Side-chain swaps in an antibody against Vairimorpha vacuolar ATP synthase subunit F

The target is vacuolar ATP synthase subunit F from Vairimorpha: MDYKTHNSVGILGDEDTINGFMISGIQLDTKNPNLIQVTYNTPEEDLKKMFTKLILRKDLALILVCDFVYEKILEEIKKYDGLIPSIIEIPSKIKCEH

The starting antibody Fv, with each chain numbered sequentially: VH: EVQLVESGGGLVQPGGSLRLSCAASGFTSKIIVDHWVRQAPGKGLEWVASINDFVSLTSYADSVKGRFTISADTSKNTAYLQMNSLRAEDTAVYYCAREVLTRSSPDEPDEDRYWGQGTLVTVSS VL: DIQMTQSPSSLSASVGDRVTITCRASQSIIFLEVAWYQQKPGKAPKLLIYSADNLKSGVPSRFSGSRSGTDFTLTISSLQPEDFATYYCQQEYLSFPGTFGQGTKVELK

Predicted starting complex, target first:
């Protein structure tokens, strides 16, 4: 993928959410995954690293972050003041107590 | 012009401590990863520790966990390596390195990595 | 730590030879990448390849990188006199640099 333009979407979320967006036309970059599947049990440290990886990509216009992830990395999102990509919280089916 | 300068190396006895500094200048990026890499005389490169202050994460090689602490002072654009309980096998040239991804423009260059000149740490009786 | 096993530890080659160096990760992990460095005596390492197969700006096109599973390969298509040096792979996981391979010394035959 040529990283010169911000025309793609990143997702940090559960399997169902990612599958839903792929059905709607969001394409997966298999060499440098823009769609990163996580679960409720994914270590917070890895979520932070995944977030860092996505915000540093020059090909993303926005990053969709499922609510259960968003809550865990809220401080990092607040610190992020980059021009692009934009960070958008989206709902997920996983939002429940565990 | 970007530059990384290590300091703080020297001779220390086993069990002693040293604090290495990596002063950075000329960098404009807010998202960086600093790390320390060491090289014992005549040996290969060994990663020691990394810090991403943006997400408040650090990581350490198994050989230094519990003895070394990496930190950063953003206001001074400086990274540090606090080395405690030093052993003879810690003798090496210590390099600091910085990975920078620039995000001020869509046309910014790809991933940049910079290295300092190295500072010698000798742990000997 | 993910271990990076680099082979060979040394090789002898002539100018014009094709040189291949391999670095194997101890685990199959999503988002594992590798950087390749060249180091000459008394100098800091110089980045050649990042993210397994991306050539660093200003590095000659005779250098290339590839991956197959846990195997990462650095290739020099036609060795030049300035390429006699020691080469290292370095693990990268989710944009965090990590462990190095043990190095490969490329010497004039």

All structures and binding outcomes here are computed predictions, not measurements.

1. Heavy Ile31 rests on target Leu56, and light Phe31 on target Pro33 and Ile36. What does heavy I31F/light F31W do? Predicted binding is stronger, and this design becomes the reference. Both residues keep their partners, and light Trp31 also reaches target Met50. Larger rings may cover more nonpolar surface, though this step isolates neither swap.

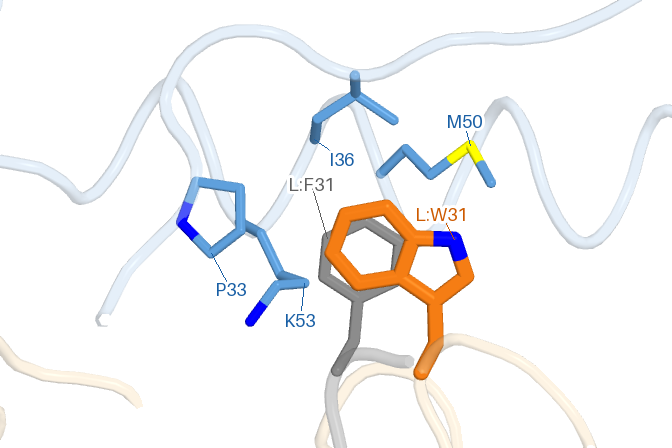
Light F31W near target Pro33, Ile36, Met50 and Lys53, with the old side chain gray, the new one orange and target residues blue. The close-ups each come from a single predicted structure, whose polar contacts are dashed; some don't hold up in repeat predictions, and the text doesn't count them.

2. Heavy Val55 touches target Lys48 and Glu76, while light Leu94 lies against target Asp46, Lys49, Met50 and Lys53. How does heavy V55A/light L94M fare? The pair is predicted to be damaging, so the reference stays. Heavy Ala55 only grazes the target, and light Met94 loses target Asp46 and Lys53. The branched originals probably fit these helical surfaces more closely.

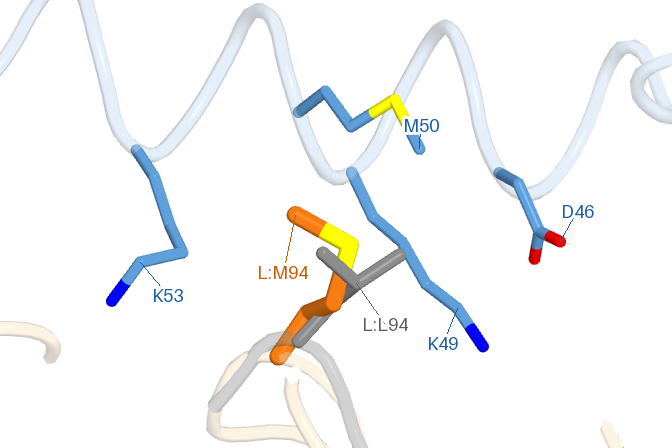
Light L94M beside target Asp46, Lys49, Met50 and Lys53.

3. Heavy Asp107 and Pro109, in CDR-H3, have no lasting contact with the target. What follows from heavy D107P/P109I? The swaps are predicted to be advantageous and are carried forward. Heavy Pro107 meets target Tyr3 and Asn32, and heavy Ile109 settles against target Lys53, Leu56 and Arg57. The gain likely comes from new packing, since even lysine and arginine offer nonpolar stems.

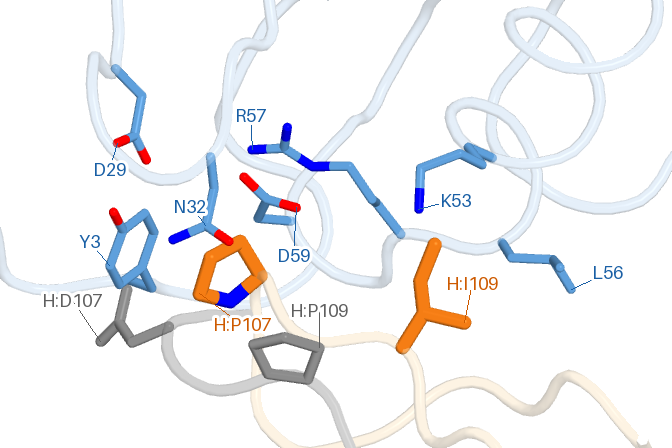
Heavy D107P/P109I with target Tyr3, Asn32, Lys53, Leu56 and Arg57.

4. With heavy Pro107 on target Tyr3 and Asn32, and light Phe96 on target Lys49, what comes of heavy P107R/light F96Y? Predicted binding is much weaker, and both swaps are dropped. Heavy Arg107 finds no stable partner and neighboring loop contacts loosen, while light Tyr96 still touches target Lys49. Losing the proline's packing is a plausible cause, but the added hydroxyl may contribute.

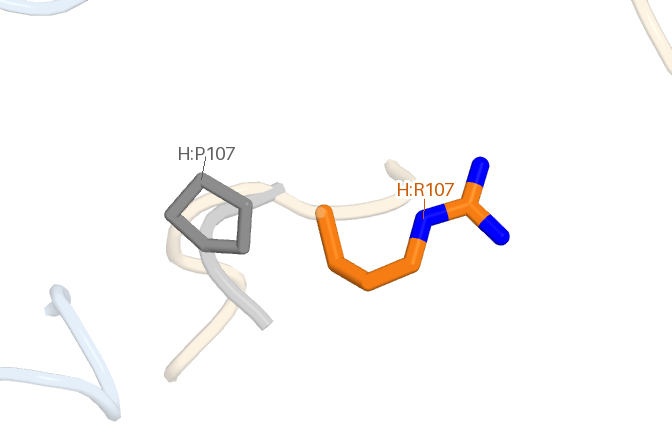
Heavy P107R, with the old binder laid onto the new pose and no target residue near enough to draw.

5. Heavy Pro107 has those same partners, and heavy Ile109 touches target Lys53, Leu56 and Arg57. What about heavy P107G/I109L? This step is predicted to be damaging, leaving the reference in place. The backbone of heavy Gly107 hydrogen-bonds to target Asn32, but the packing against target Tyr3 goes, and heavy Leu109 misses target Arg57. Side-chain shape seems to matter in this loop.

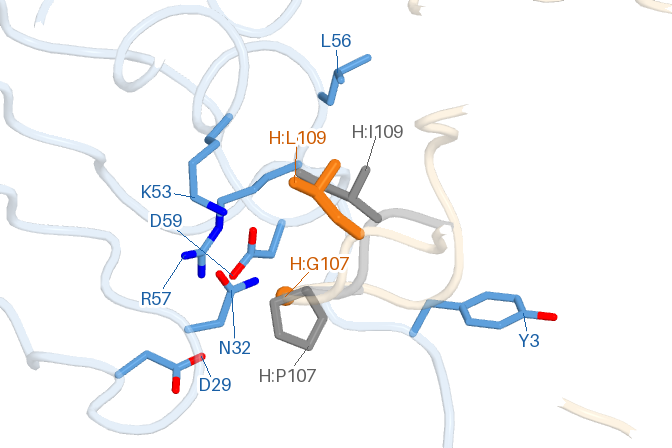
Heavy P107G/I109L with target Tyr3, Asn32, Lys53, Leu56 and Arg57.

6. Heavy Phe31 now covers target Ile55 and Leu56, whereas heavy Val33 has no regular partner. How does heavy F31I/V33I compare? It is predicted to be tolerated, with little change, and is not adopted. Heavy Ile31 covers the same residues and heavy Ile33 remains unengaged, suggesting that either hydrophobic side chain serves at heavy position 31.

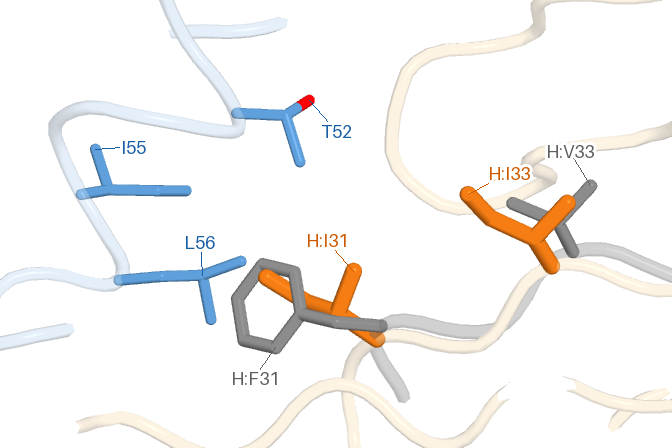
Heavy F31I/V33I near target Thr52, Ile55 and Leu56.

7. Heavy Ser56 hydrogen-bonds to target Lys79, and heavy Pro106 leans on target Tyr3, Lys58 and Asp59. What happens with heavy S56N/P106G? Predicted binding strengthens, giving a new reference. Heavy Asn56 holds no steady contact, but heavy Gly106 forms backbone-to-backbone hydrogen bonds with target Lys58 and Asp59. Glycine has the flexibility and amide hydrogen that proline lacks, which may permit this pairing, although the swap is not tested alone.

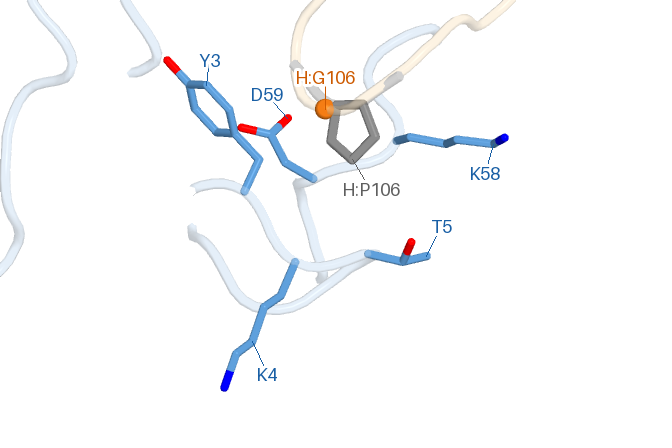
Heavy P106G beside target Tyr3, Lys58 and Asp59.

8. Heavy Asp53 has a backbone hydrogen bond with target Lys79, and light Ala52 has no consistent contact. Does heavy D53T/light A52T change anything? Predicted binding is about the same, so the reference stands. Heavy Thr53 only brushes target Lys79, and light Thr52 gains no partner. That hydrogen bond apparently contributes little.

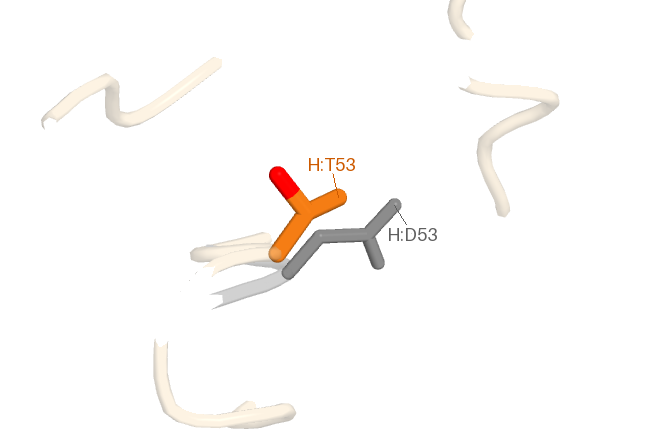
Heavy D53T, with no target residue close enough to draw.

9. Heavy Ser104 skims target Lys58, while heavy Asn52 and light Pro97 lack steady contacts. What is the effect of heavy N52A/S104G with light P97A? The set is predicted to be advantageous and joins the reference. The swapped residues gain no contacts, but CDR-H2 shifts: heavy Asp53 forms a salt bridge with target Lys79, heavy Asn56 gains a backbone hydrogen bond with target Lys48, and heavy Phe54 trades target Ile55 and Lys79 for Thr52. The benefit may be indirect and cannot be assigned to one swap.

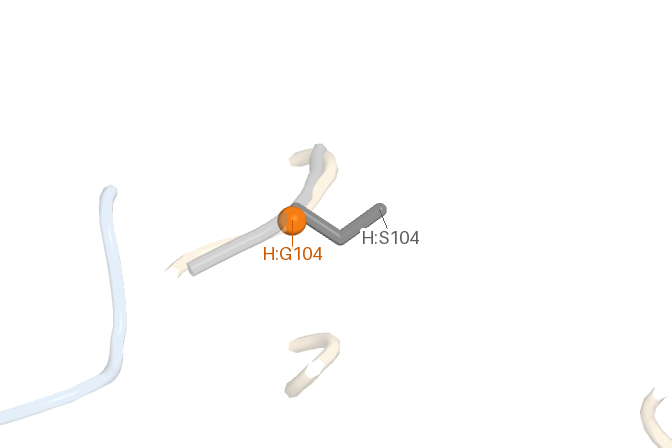
Heavy S104G, with no target residue within drawing range.

10. Heavy Val55 touches target Glu76, light Leu94 touches target Lys49, Met50 and Lys53, and light Phe96 touches target Lys49 and Thr52. Where does heavy V55N with light L94D/F96A lead? It is predicted to be severely damaging and is discarded. No reliable bound arrangement emerges, so new contacts cannot be described. Replacing several nonpolar side chains with polar or small ones probably removes too much packing.

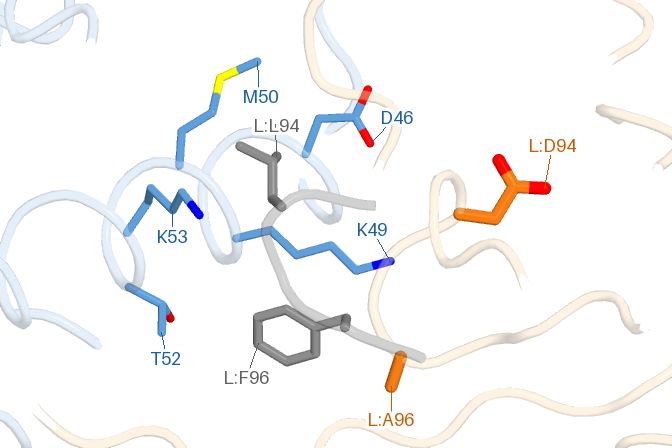
Light L94D/F96A laid onto the earlier design's pose, near target Asp46, Lys49, Met50, Thr52 and Lys53.

11. Heavy Leu101 sits on target Leu56, heavy Gly104 grazes target Lys58, and light Phe96 lies on target Lys49 and Thr52. What does heavy L101H/G104W with light F96Y bring? Predicted binding is weaker, and the reference is kept. Heavy His101 retains target Leu56, light Tyr96 adds a hydrogen bond to target Thr52, and heavy Trp104 touches target Asn32 and pairs with the backbone of target Leu56 and Lys58. However, heavy Gly106 loses its backbone pairing, and heavy Arg103 its bond to target Ile55. The new bonds may not repay those displaced.

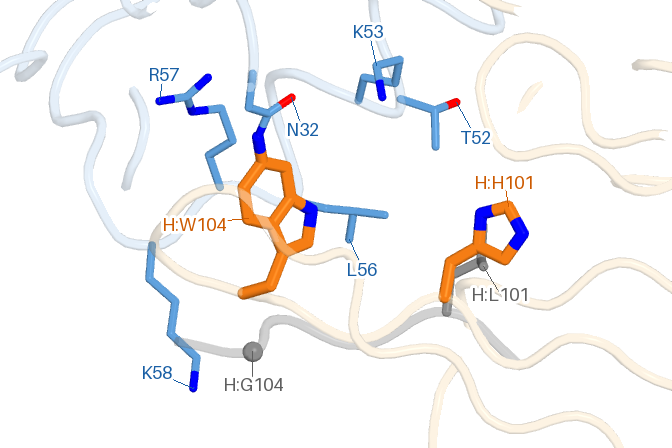
Heavy L101H/G104W with target Asn32, Leu56 and Lys58.

12. Heavy Phe31 contacts target Ile55 and Leu56, and light Ile29 has no stable partner. How does heavy F31I/light I29N turn out? The pair is predicted to be tolerated, without displacing the reference. Heavy Ile31 keeps target Leu56, and light Asn29 stays unengaged. Heavy Asp53 loses its bonds to target Lys79, perhaps offset by added packing elsewhere.

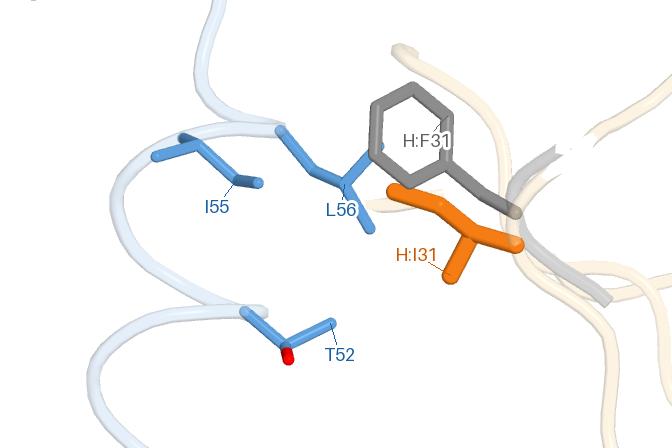
Heavy F31I beside target Thr52, Ile55 and Leu56.

13. Heavy Ile109 rests against target Lys53 and Leu56, and light Trp31 against target Pro33 and Ile36. What results from heavy I109D/light W31S? Predicted binding weakens, so neither swap is kept. Heavy Asp109 makes a salt bridge with target Lys58, but light Ser31 loses hold of the target and heavy Gly106 loses its backbone pairing. The charge pair seems insufficient to replace the lost packing and hydrogen bonds.

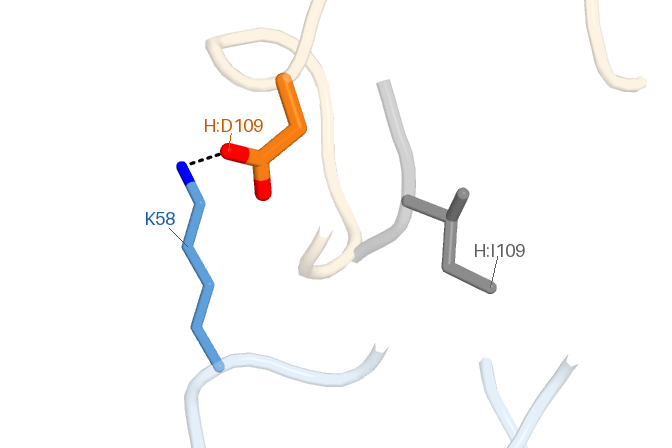
Heavy I109D near target Lys58, with the old binder laid onto the new pose.

14. Given heavy Leu101 on target Leu56, and light Phe96 on target Lys49 and Thr52, how does heavy L101I/light F96M fare? The step is predicted to be strongly damaging, and the reference remains. Both new residues keep those partners, while light Tyr93 leaves target Lys49. The contacts do not explain so large a loss; leucine's shape or the aromatic ring may matter.

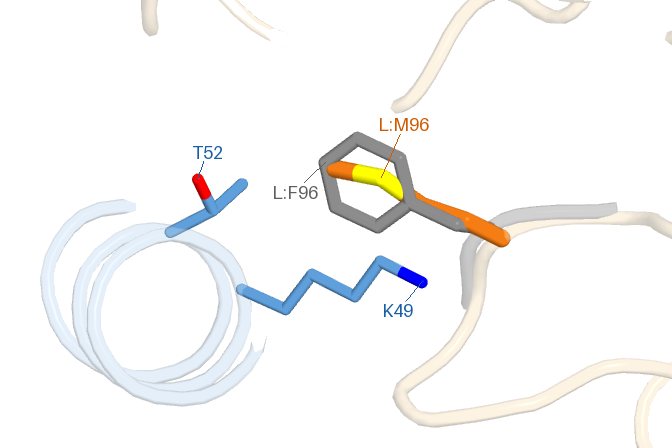
Light F96M beside target Lys49 and Thr52.

15. Heavy Phe31 lies on target Ile55 and Leu56, and heavy Asp53 holds target Lys79 by a salt bridge and a backbone hydrogen bond. What does heavy F31I/D53T do? Predicted binding is essentially unchanged, and the reference stays. Heavy Ile31 adds target Thr52, and heavy Thr53 keeps only the backbone bond. Heavy Phe54 returns to target Ile55 and Lys79, possibly compensating for the salt bridge.

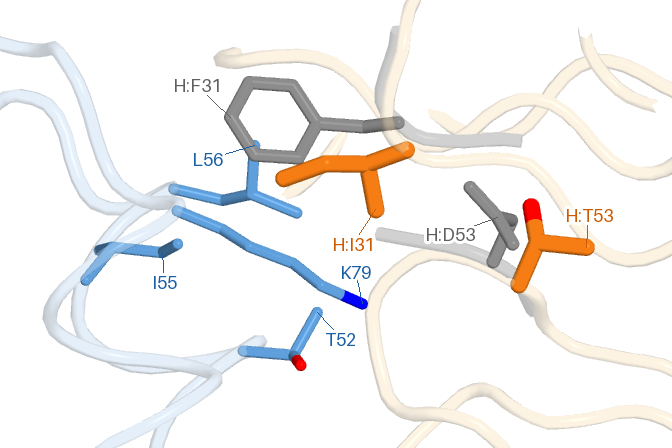
Heavy F31I/D53T with target Thr52, Ile55, Leu56 and Lys79.

The best design combines steps 1, 3, 7 and 9, carrying heavy I31F/N52A/S56N/S104G/P106G/D107P/P109I and light F31W/P97A. Its predicted binding is far stronger than the starting antibody's, and its interface is modelled with confidence.

Its sequence: VH: EVQLVESGGGLVQPGGSLRLSCAASGFTSKFIVDHWVRQAPGKGLEWVASIADFVNLTSYADSVKGRFTISADTSKNTAYLQMNSLRAEDTAVYYCAREVLTRGSGPEIDEDRYWGQGTLVTVSS VL: DIQMTQSPSSLSASVGDRVTITCRASQSIIWLEVAWYQQKPGKAPKLLIYSADNLKSGVPSRFSGSRSGTDFTLTISSLQPEDFATYYCQQEYLSFAGTFGQGTKVELK

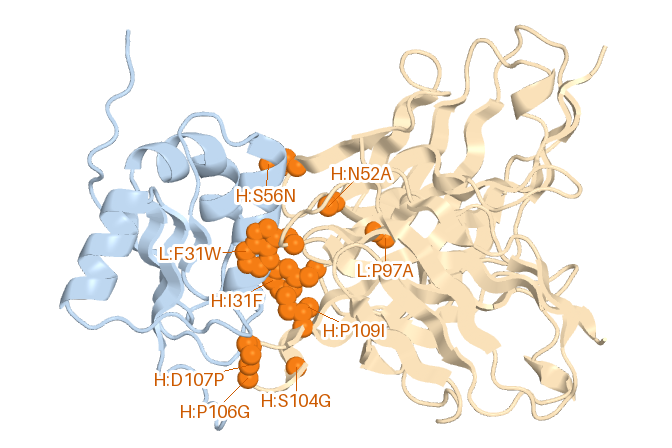
The final complex, with the target pale blue, the binder pale orange and side chains that differ from the start as orange spheres.

The predictions favor closely fitting nonpolar side chains along the target helix from Lys49 to Leu56: leucine at light 94, phenylalanine at light 96, leucine at heavy 101 and isoleucine at heavy 109. Around these, they favor valine at heavy 55, tryptophan at light 31 against target Pro33 and Ile36, glycine at heavy 106 for backbone pairing with target Lys58 and Asp59, and proline at heavy 107 against target Tyr3 and Asn32. Heavy Lys30 pairs with target Asp81 and heavy Arg103 bonds to the target backbone, but neither is varied. Heavy 31 accepts phenylalanine or isoleucine, and heavy 53 aspartate or threonine.

The predictions disfavor small or charged replacements at the packing positions, and changes that disturb the CDR-H3 backbone pairing. Even conservative swaps at heavy 101 and light 96 call for caution. Because every step combines swaps, these preferences for individual positions remain inferences.